# Reshaping a nanobody against a VapC family toxin

The target is an Actinomycetota VapC family toxin from a type II toxin-antitoxin system: MSLLLDTATLIWATADPSRLSPAAAAALDGADDLFVSAASAWEVATKHRLGRLPTVGRLIERWDTELERFDLGQLDIAHRHTIRAGAIDVPHHDPFDRIIAAQAEIEDMTLVANDRAFDLFPVRRLW

The starting binder is a 113-residue nanobody: DVQLVESGGGLVQPGGSLRLSCAASESITRFYIDAWYRQGPGEQRELVAVIYGRGNTEYADSVKGRFTISRDNAKNMVYLLMSNLRPEDTAVYYCNRDGREPWGQGTQVTVSS

A model of the two together, with the target as the first chain:
């Protein structure tokens, strides 16, 4: 089973795994492949620049190495993902979330996310 | 927070073996990168062995082929099996999660005839 992590899950998994719910931790431990969206890279870099995520410096500076250390696959954003993200008719406007949800749908991945707002999208959420 | 407690050190002769143990206070998850470090007298702490969440391992060149890091998730334990010990392996050994504070007390390994 392939899982897609939302940005908060990525931050917790790499910086403080004790913040993962028991169900999320068990699912992540049992999954064949774990993925992180390029949208999460953009979100982390943006929020860090704005002073919101002071502890992600190592992740940003060494993105490829850090994801490899945690056995996380990188999921590129394709045109089909961005088109779908723009088109999904739900009352949720965060562009990072919309891209991540669209990728989970199109790539048939379960999304690991604490944020219940993802339940508005046609995706499976686990937490 | 996870607490890591080292044990299993002692005095051994050159060529001997020891197994160090590191007890975790919480369940080990795939995202915990566990490592053994050592610090000799008057030296800086150096990385000895790493075990990643999926079980792959890396070793310092000075111990490759002699030391084996392992993990038992069911028991929340990380181990360092040290074989063919040499006087230069004498150090305080620490287990740690990704090089982060706080560090434990460590366990002394002394290799002497």
């Amino acid at each position: 089973m392939s899982l897609l992590l939302d940005t908060a899950t990525l931050i917790w998994a790499t910086a403080d795994p004790s913040r993962l719910s028991p169900a999320a931790a068990a699912a992540l431990d049992g999954a064949d492949d774990l993925f992180v969206s390029a949208a999460s890279a953009w979100e982390v870099a943006t929020k860090h620049r704005l002073g919101r995520l002071p502890t992600v410096g190592r992740l940003i500076e060494r993105w490829d190495t850090e994801l490899e250390r945690f056995d996380l696959g990188q999921l590129d954003i394709a045109h089909r993902h961005t088109i779908r993200a723009g088109a999904i008719d739900v009352p949720h406007h965060d562009p990072f979330d919309r891209i991540i949800a669209a990728q989970a749908e199109i790539e048939d991945m379960t999304l690991v996310a604490n944020d219940r707002a993802f339940d508005l999208f046609p995706v499976r959420r686990l937490w | 927070d996870v607490q890591l407690v080292e044990s299993g050190g002692g005095l051994v002769q050159p060529g001997g073996s020891l197994r160090l143990s590191c007890a975790a206070s919480e369940s080990i998850t795939r995202f915990y990168i566990d490592a053994w470090y050592r610090q000799g007298p008057g030296e800086q702490r150096e990385l000895v062995a790493v075990i990643y969440g999926r079980g792959n391992t890396e070793y310092a060149d000075s111990v490759k082929g002699r030391f084996t890091i392992s993990r038992d998730n069911a028991k929340n334990m990380v181990y360092l099996l040290m074989s063919n010990l040499r006087p230069e392996d004498t150090a305080v050994y620490y287990c740690n999660r990704d090089g982060r504070e706080p560090w434990g007390q460590g366990t002394q390994v002394t290799v002497s005839s």

The target's site spans helical residues A13, P17, S18, L28, D29, T65, E68, R69 and F70, strand residue L34, and loop residues L20, A31, D32, D71 and L72. Both chains are numbered sequentially, without an antibody scheme, and every swap is in the binder. All structures and outcomes here are computed, not measured.

## F31A, I33D and Y52W

Problem: In CDR1, F31 fills a hydrophobic patch including target A13, L28 and F70, while I33 touches R69 and F70. CDR2's Y52 rests on R69. Do F31A, I33D and Y52W strengthen, weaken or preserve predicted binding?

Solution: They weaken it greatly, and the mutant has no reliable placement. Losing the F31 ring may contribute, but the swaps cannot be separated.

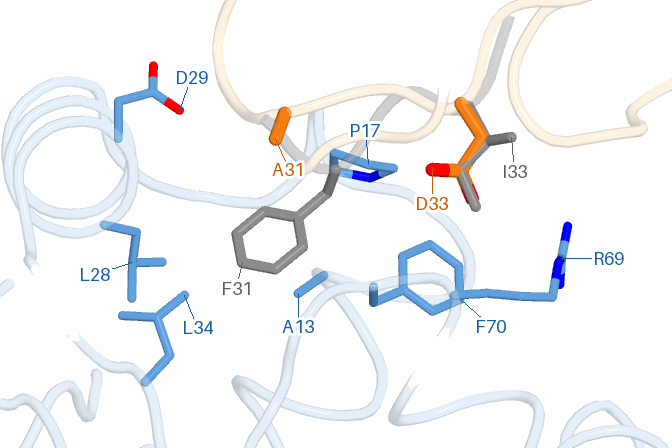
F31A and I33D on the earlier pose near target L28, R69 and F70, with old side chains gray, new ones orange and target residues blue. These views use one predicted model apiece and draw its polar contacts as dashes; the text counts only contacts that most of the models share.

## Y32F

Problem: CDR1's Y32 lies against target P17. Does Y32F leave the target bound more firmly in the model?

Solution: No, far less firmly, with no dependable pose. Only a hydroxyl is removed, so the ring's contact with P17 does not explain this.

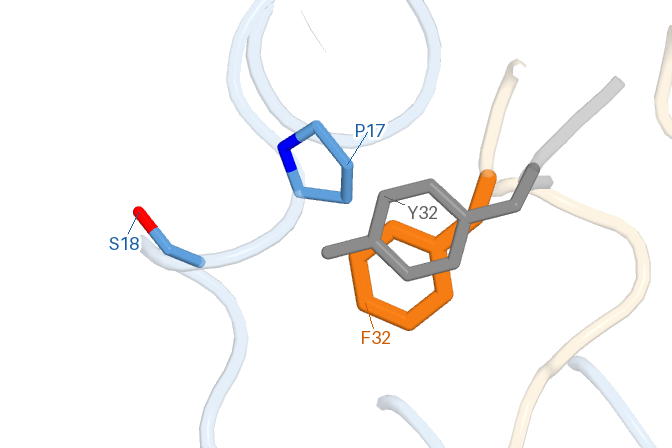
Y32F beside target P17 and S18.

## I28V, I33A and D98N

Problem: CDR1's I28 grazes target D29, I33 touches R69 and F70, and CDR3's D98 forms salt bridges with R58 and R69. Do I28V, I33A and D98N bring stronger predicted binding?

Solution: Yes, and this mutant becomes the best design so far. V28 and A33 make no lasting contact, and N98 brushes P17. Binder R30 gains target F70 but loses its D71 salt bridge, Y52 gains a hydrogen bond to R69, and F31 leaves L20 and L34. The binder may be reseating, though no single swap can take credit.

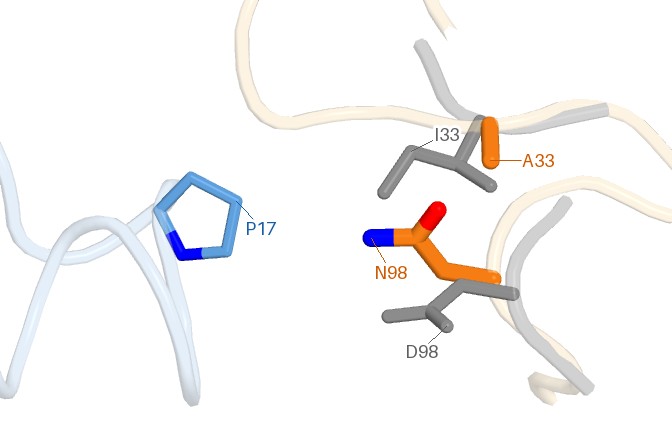
D98N and I33A near target P17, with the old binder laid onto the new pose.

## A33Y and R100K

Problem: Binder A33 has no stable contact, and CDR3's R100 now pairs with target D16. What is your estimate for A33Y with R100K?

Solution: They strengthen predicted binding, and both are kept. K100 preserves the salt bridge, while Y33 stays off the target. In CDR2, R54 now leans on target D71 and N56 hydrogen-bonds to the E68 backbone, so the benefit may be indirect.

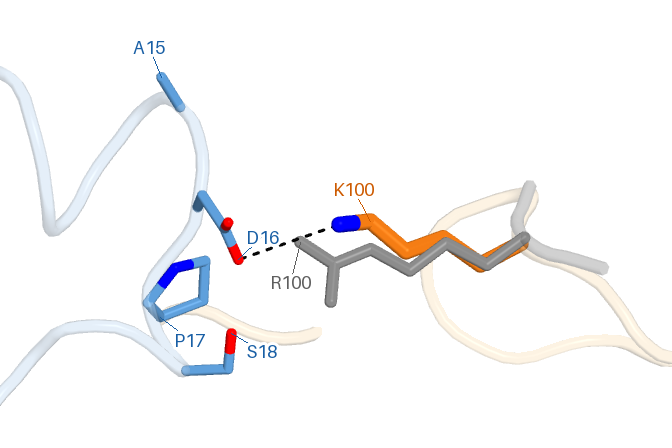
R100K near target A15, D16 and P17.

## R30H

Problem: CDR1's R30 hydrogen-bonds to the backbone of target L28, A31, F70 and D71, and lies against L34 and F70. Is the modelled grip firmer with R30H?

Solution: No, much looser. H30 still touches L34 and bonds to F70, but loses the bonds to L28, A31 and D71. Histidine probably lacks the reach and hydrogen-bond donors to span them.

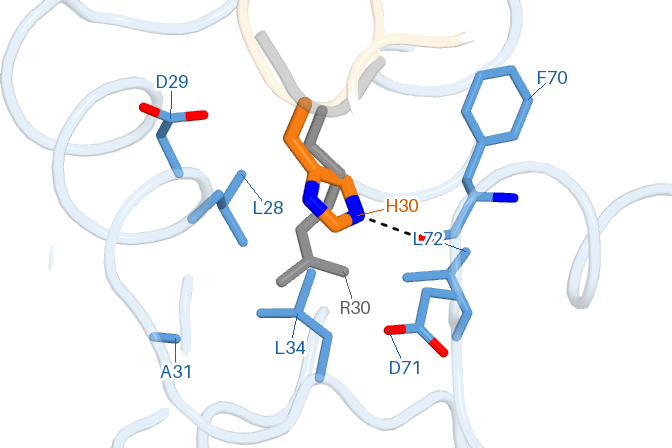
R30H among target L28, A31, F70 and D71.

## R30I

Problem: Binder R30 also bonds to target D29 through its own backbone. Does R30I bring stronger predicted binding?

Solution: No, it weakens sharply. I30 keeps that bond and touches L28 and D29, but its hydrocarbon side chain donates no hydrogen bonds. Nonpolar contact appears a poor substitute for arginine's network.

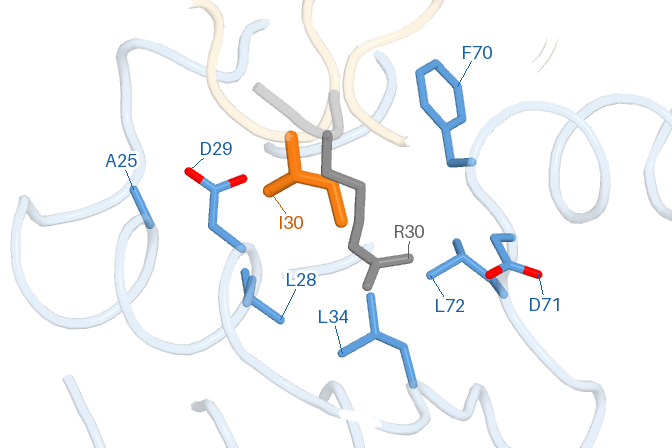
R30I near target L28, D29 and F70.

## F31Y and Y32W

Problem: Binder F31 contacts target A13, P17, L28, F70 and L72. Y32 touches P17 and here bonds to the S18 backbone. How do F31Y and Y32W affect predicted binding?

Solution: They weaken it greatly, leaving the pose uncertain. A hydroxyl may suit the hydrophobic patch badly, or tryptophan may fit poorly beside P17.

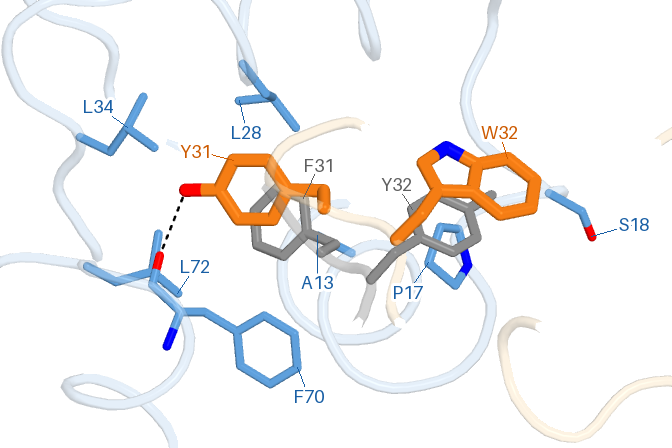
F31Y and Y32W near target P17, S18 and F70.

## R30Y, F31Y and Y32V

Problem: Binder R30 holds the target's backbone, F31 its hydrophobic patch, and Y32 its P17 and S18. Do R30Y, F31Y and Y32V give a firmer modelled hold?

Solution: No, a far weaker one, without a trustworthy pose. Losing arginine could suffice, judging by the single swaps there.

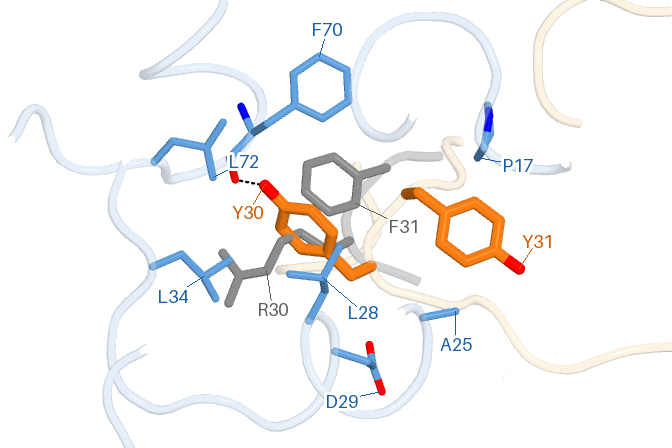
R30Y and F31Y near target L28, L34 and F70.

## N56Y

Problem: CDR2's N56 hydrogen-bonds to the backbone of target E68. Does N56Y bring stronger predicted binding?

Solution: Yes, and it joins the best design so far. Y56 lies against E68 and R69, and binder R30 regains its D71 salt bridge. Long charged side chains have nonpolar stems, which a ring probably covers better than asparagine can.

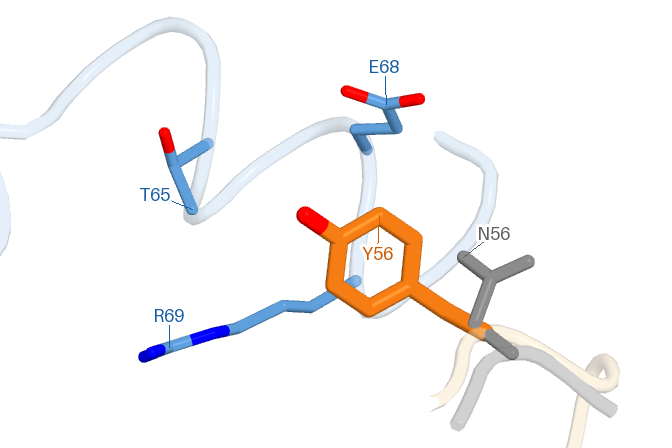
N56Y beside target T65, E68 and R69.

## R30L, F31D and Y32R

Problem: Binder R30 grips the target's backbone and D71, F31 fills the patch, and Y32 meets P17. What do you expect from R30L, F31D and Y32R?

Solution: Predicted binding falls steeply, and no convincing pose emerges. Leucine cannot replace arginine's hydrogen bonds, and burying aspartate among hydrophobic residues is probably costly.

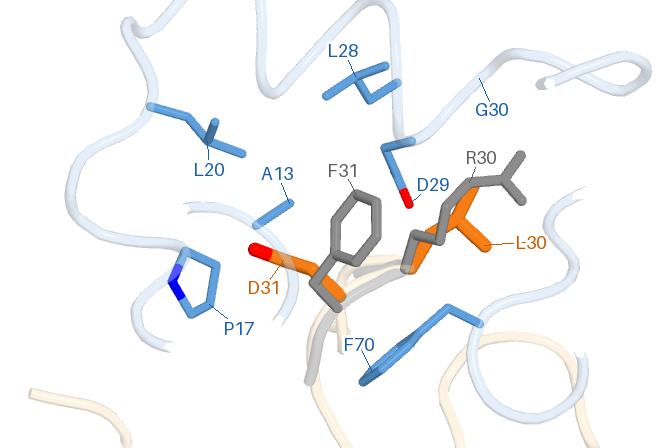
R30L and F31D on the earlier pose near target A13, L28 and F70.

## F31N, Y32F and Y56T

Problem: Binder F31 sits in the patch, Y32 on target P17, and Y56 on E68 and R69. Is the target held more firmly in the model after F31N, Y32F and Y56T?

Solution: No, far less firmly, and the placement is unresolved. Two contacting rings disappear, and Y32F was already damaging alone in the starting design, so several causes are plausible.

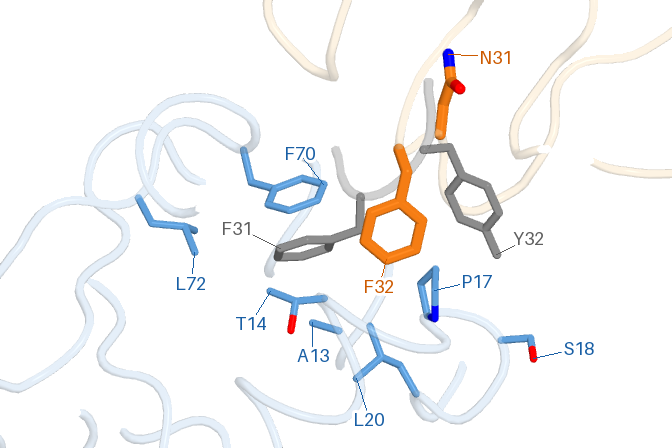
Y32F and F31N on the earlier pose near target P17, S18 and F70.

## T29D, R30N and Y52H

Problem: CDR1's T29 touches target D29, and R30 bonds to the nearby backbone. Y52 contacts F70 and hydrogen-bonds to R69. Do T29D, R30N and Y52H bring stronger predicted binding?

Solution: No, much weaker, with no credible pose. The new aspartate may repel target D29, and asparagine is probably too short to replace arginine. Neither effect is isolated.

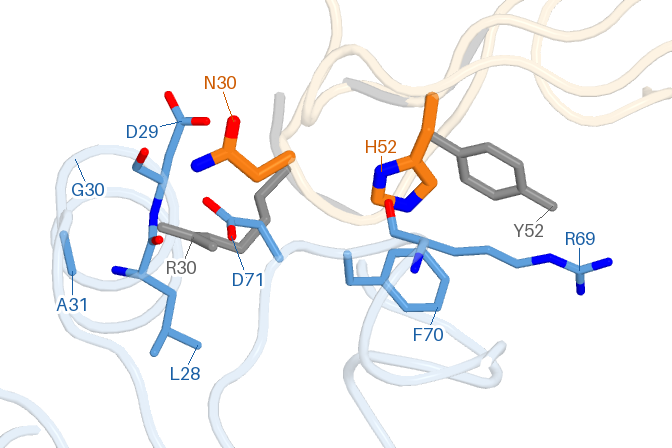
R30N and Y52H on the earlier pose near target D29, R69 and F70.

## Y56N and E58D

Problem: Binder Y56 covers target E68 and R69, and nearby E58 forms a salt bridge with R69. Do Y56N and E58D strengthen, weaken or preserve predicted binding?

Solution: They weaken it greatly. D58 keeps the bridge, but N56 only skims E68 and R69. Salt bridges from binder R30 to D71 and R54 to target D32 vanish. This fits the earlier gain from tyrosine, although E58D may contribute.

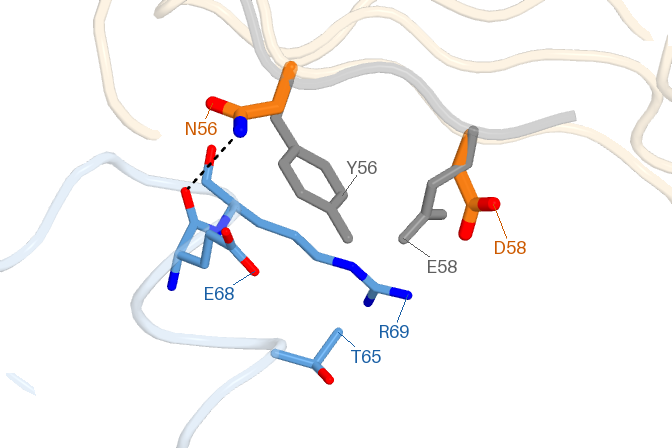
Y56N and E58D beside target E68 and R69.

## F31I and Y52V

Problem: Binder F31 and Y52 both touch target F70, and Y52 also bonds to R69. Do F31I and Y52V tighten the modelled hold?

Solution: No, it loosens greatly, and the pose is unreliable. Both replacements are hydrophobic, but smaller branched side chains may not reproduce the rings' flat surfaces.

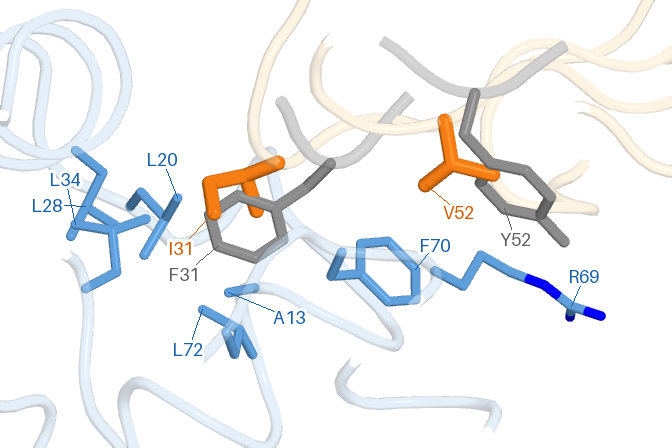
F31I and Y52V near target L28, R69 and F70.

## T29E, F31M and Y56R

Problem: Binder T29 meets target D29, F31 the patch, and Y56 both E68 and R69. Do T29E, F31M and Y56R bring stronger predicted binding?

Solution: No, far weaker, and the model settles on no firm pose. Glutamate near D29 and arginine near R69 could each meet repulsion, and the F31 ring is gone too.

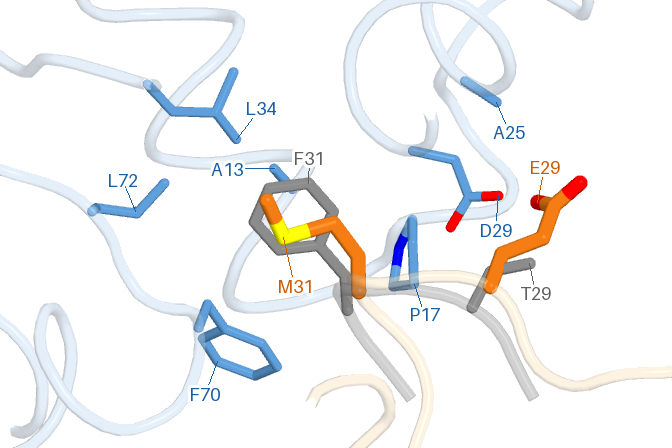
F31M and T29E near target A13, D29 and F70.

## F31M

Problem: Binder F31 reaches from target A13 and P17 to L28, F70 and L72. What is your estimate for F31M alone?

Solution: Predicted binding weakens greatly. M31 keeps A13, P17 and F70 and adds T14, but loses L28 and L72. Hydrophobicity seems insufficient without phenylalanine's broad, rigid shape.

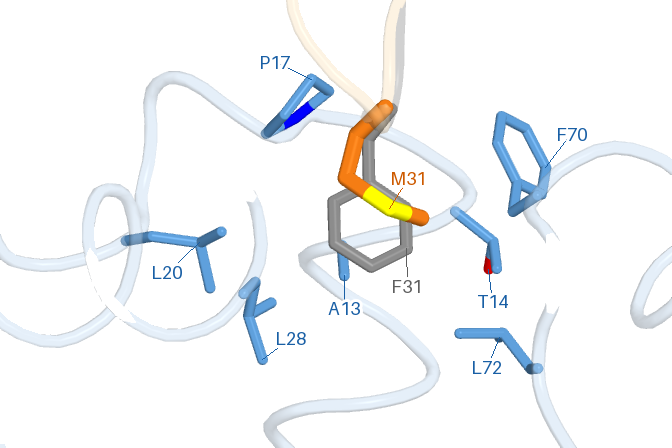
F31M among target A13, T14, L28 and L72.

## The final design and what the target wants

The best design overall carries I28V, I33Y, N56Y, D98N and R100K. It has a confidently modelled interface and is predicted to bind far better than the start.

Its sequence is: DVQLVESGGGLVQPGGSLRLSCAASESVTRFYYDAWYRQGPGEQRELVAVIYGRGYTEYADSVKGRFTISRDNAKNMVYLLMSNLRPEDTAVYYCNRNGKEPWGQGTQVTVSS

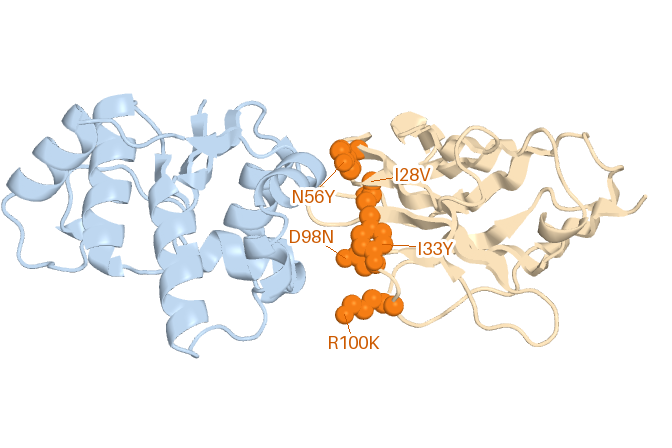
The final complex, with the target pale blue, the binder pale orange and side chains that differ from the start as orange spheres.

In CDR1, the predictions favor arginine at 30 to bond with the target's backbone and D71, phenylalanine at 31 to fill the hydrophobic patch, and tyrosine at 32 against P17. Even the modest swaps F31M and Y32F cost dearly.

In CDR2, they favor tyrosine at 56 over target E68 and R69. Binder Y52 and E58 also engage R69, and R54 pairs with target D32 and D71, though none of these three is tested alone. Binder positions 28, 33, 98 and 100 accept change and lie outside the main final contacts.

The predictions argue against shortening R30 or replacing the rings at 31, 32 and 56. More tentatively, since the evidence comes from combined swaps, they disfavor polar groups in the hydrophobic patch and like charges beside target D29 or R69.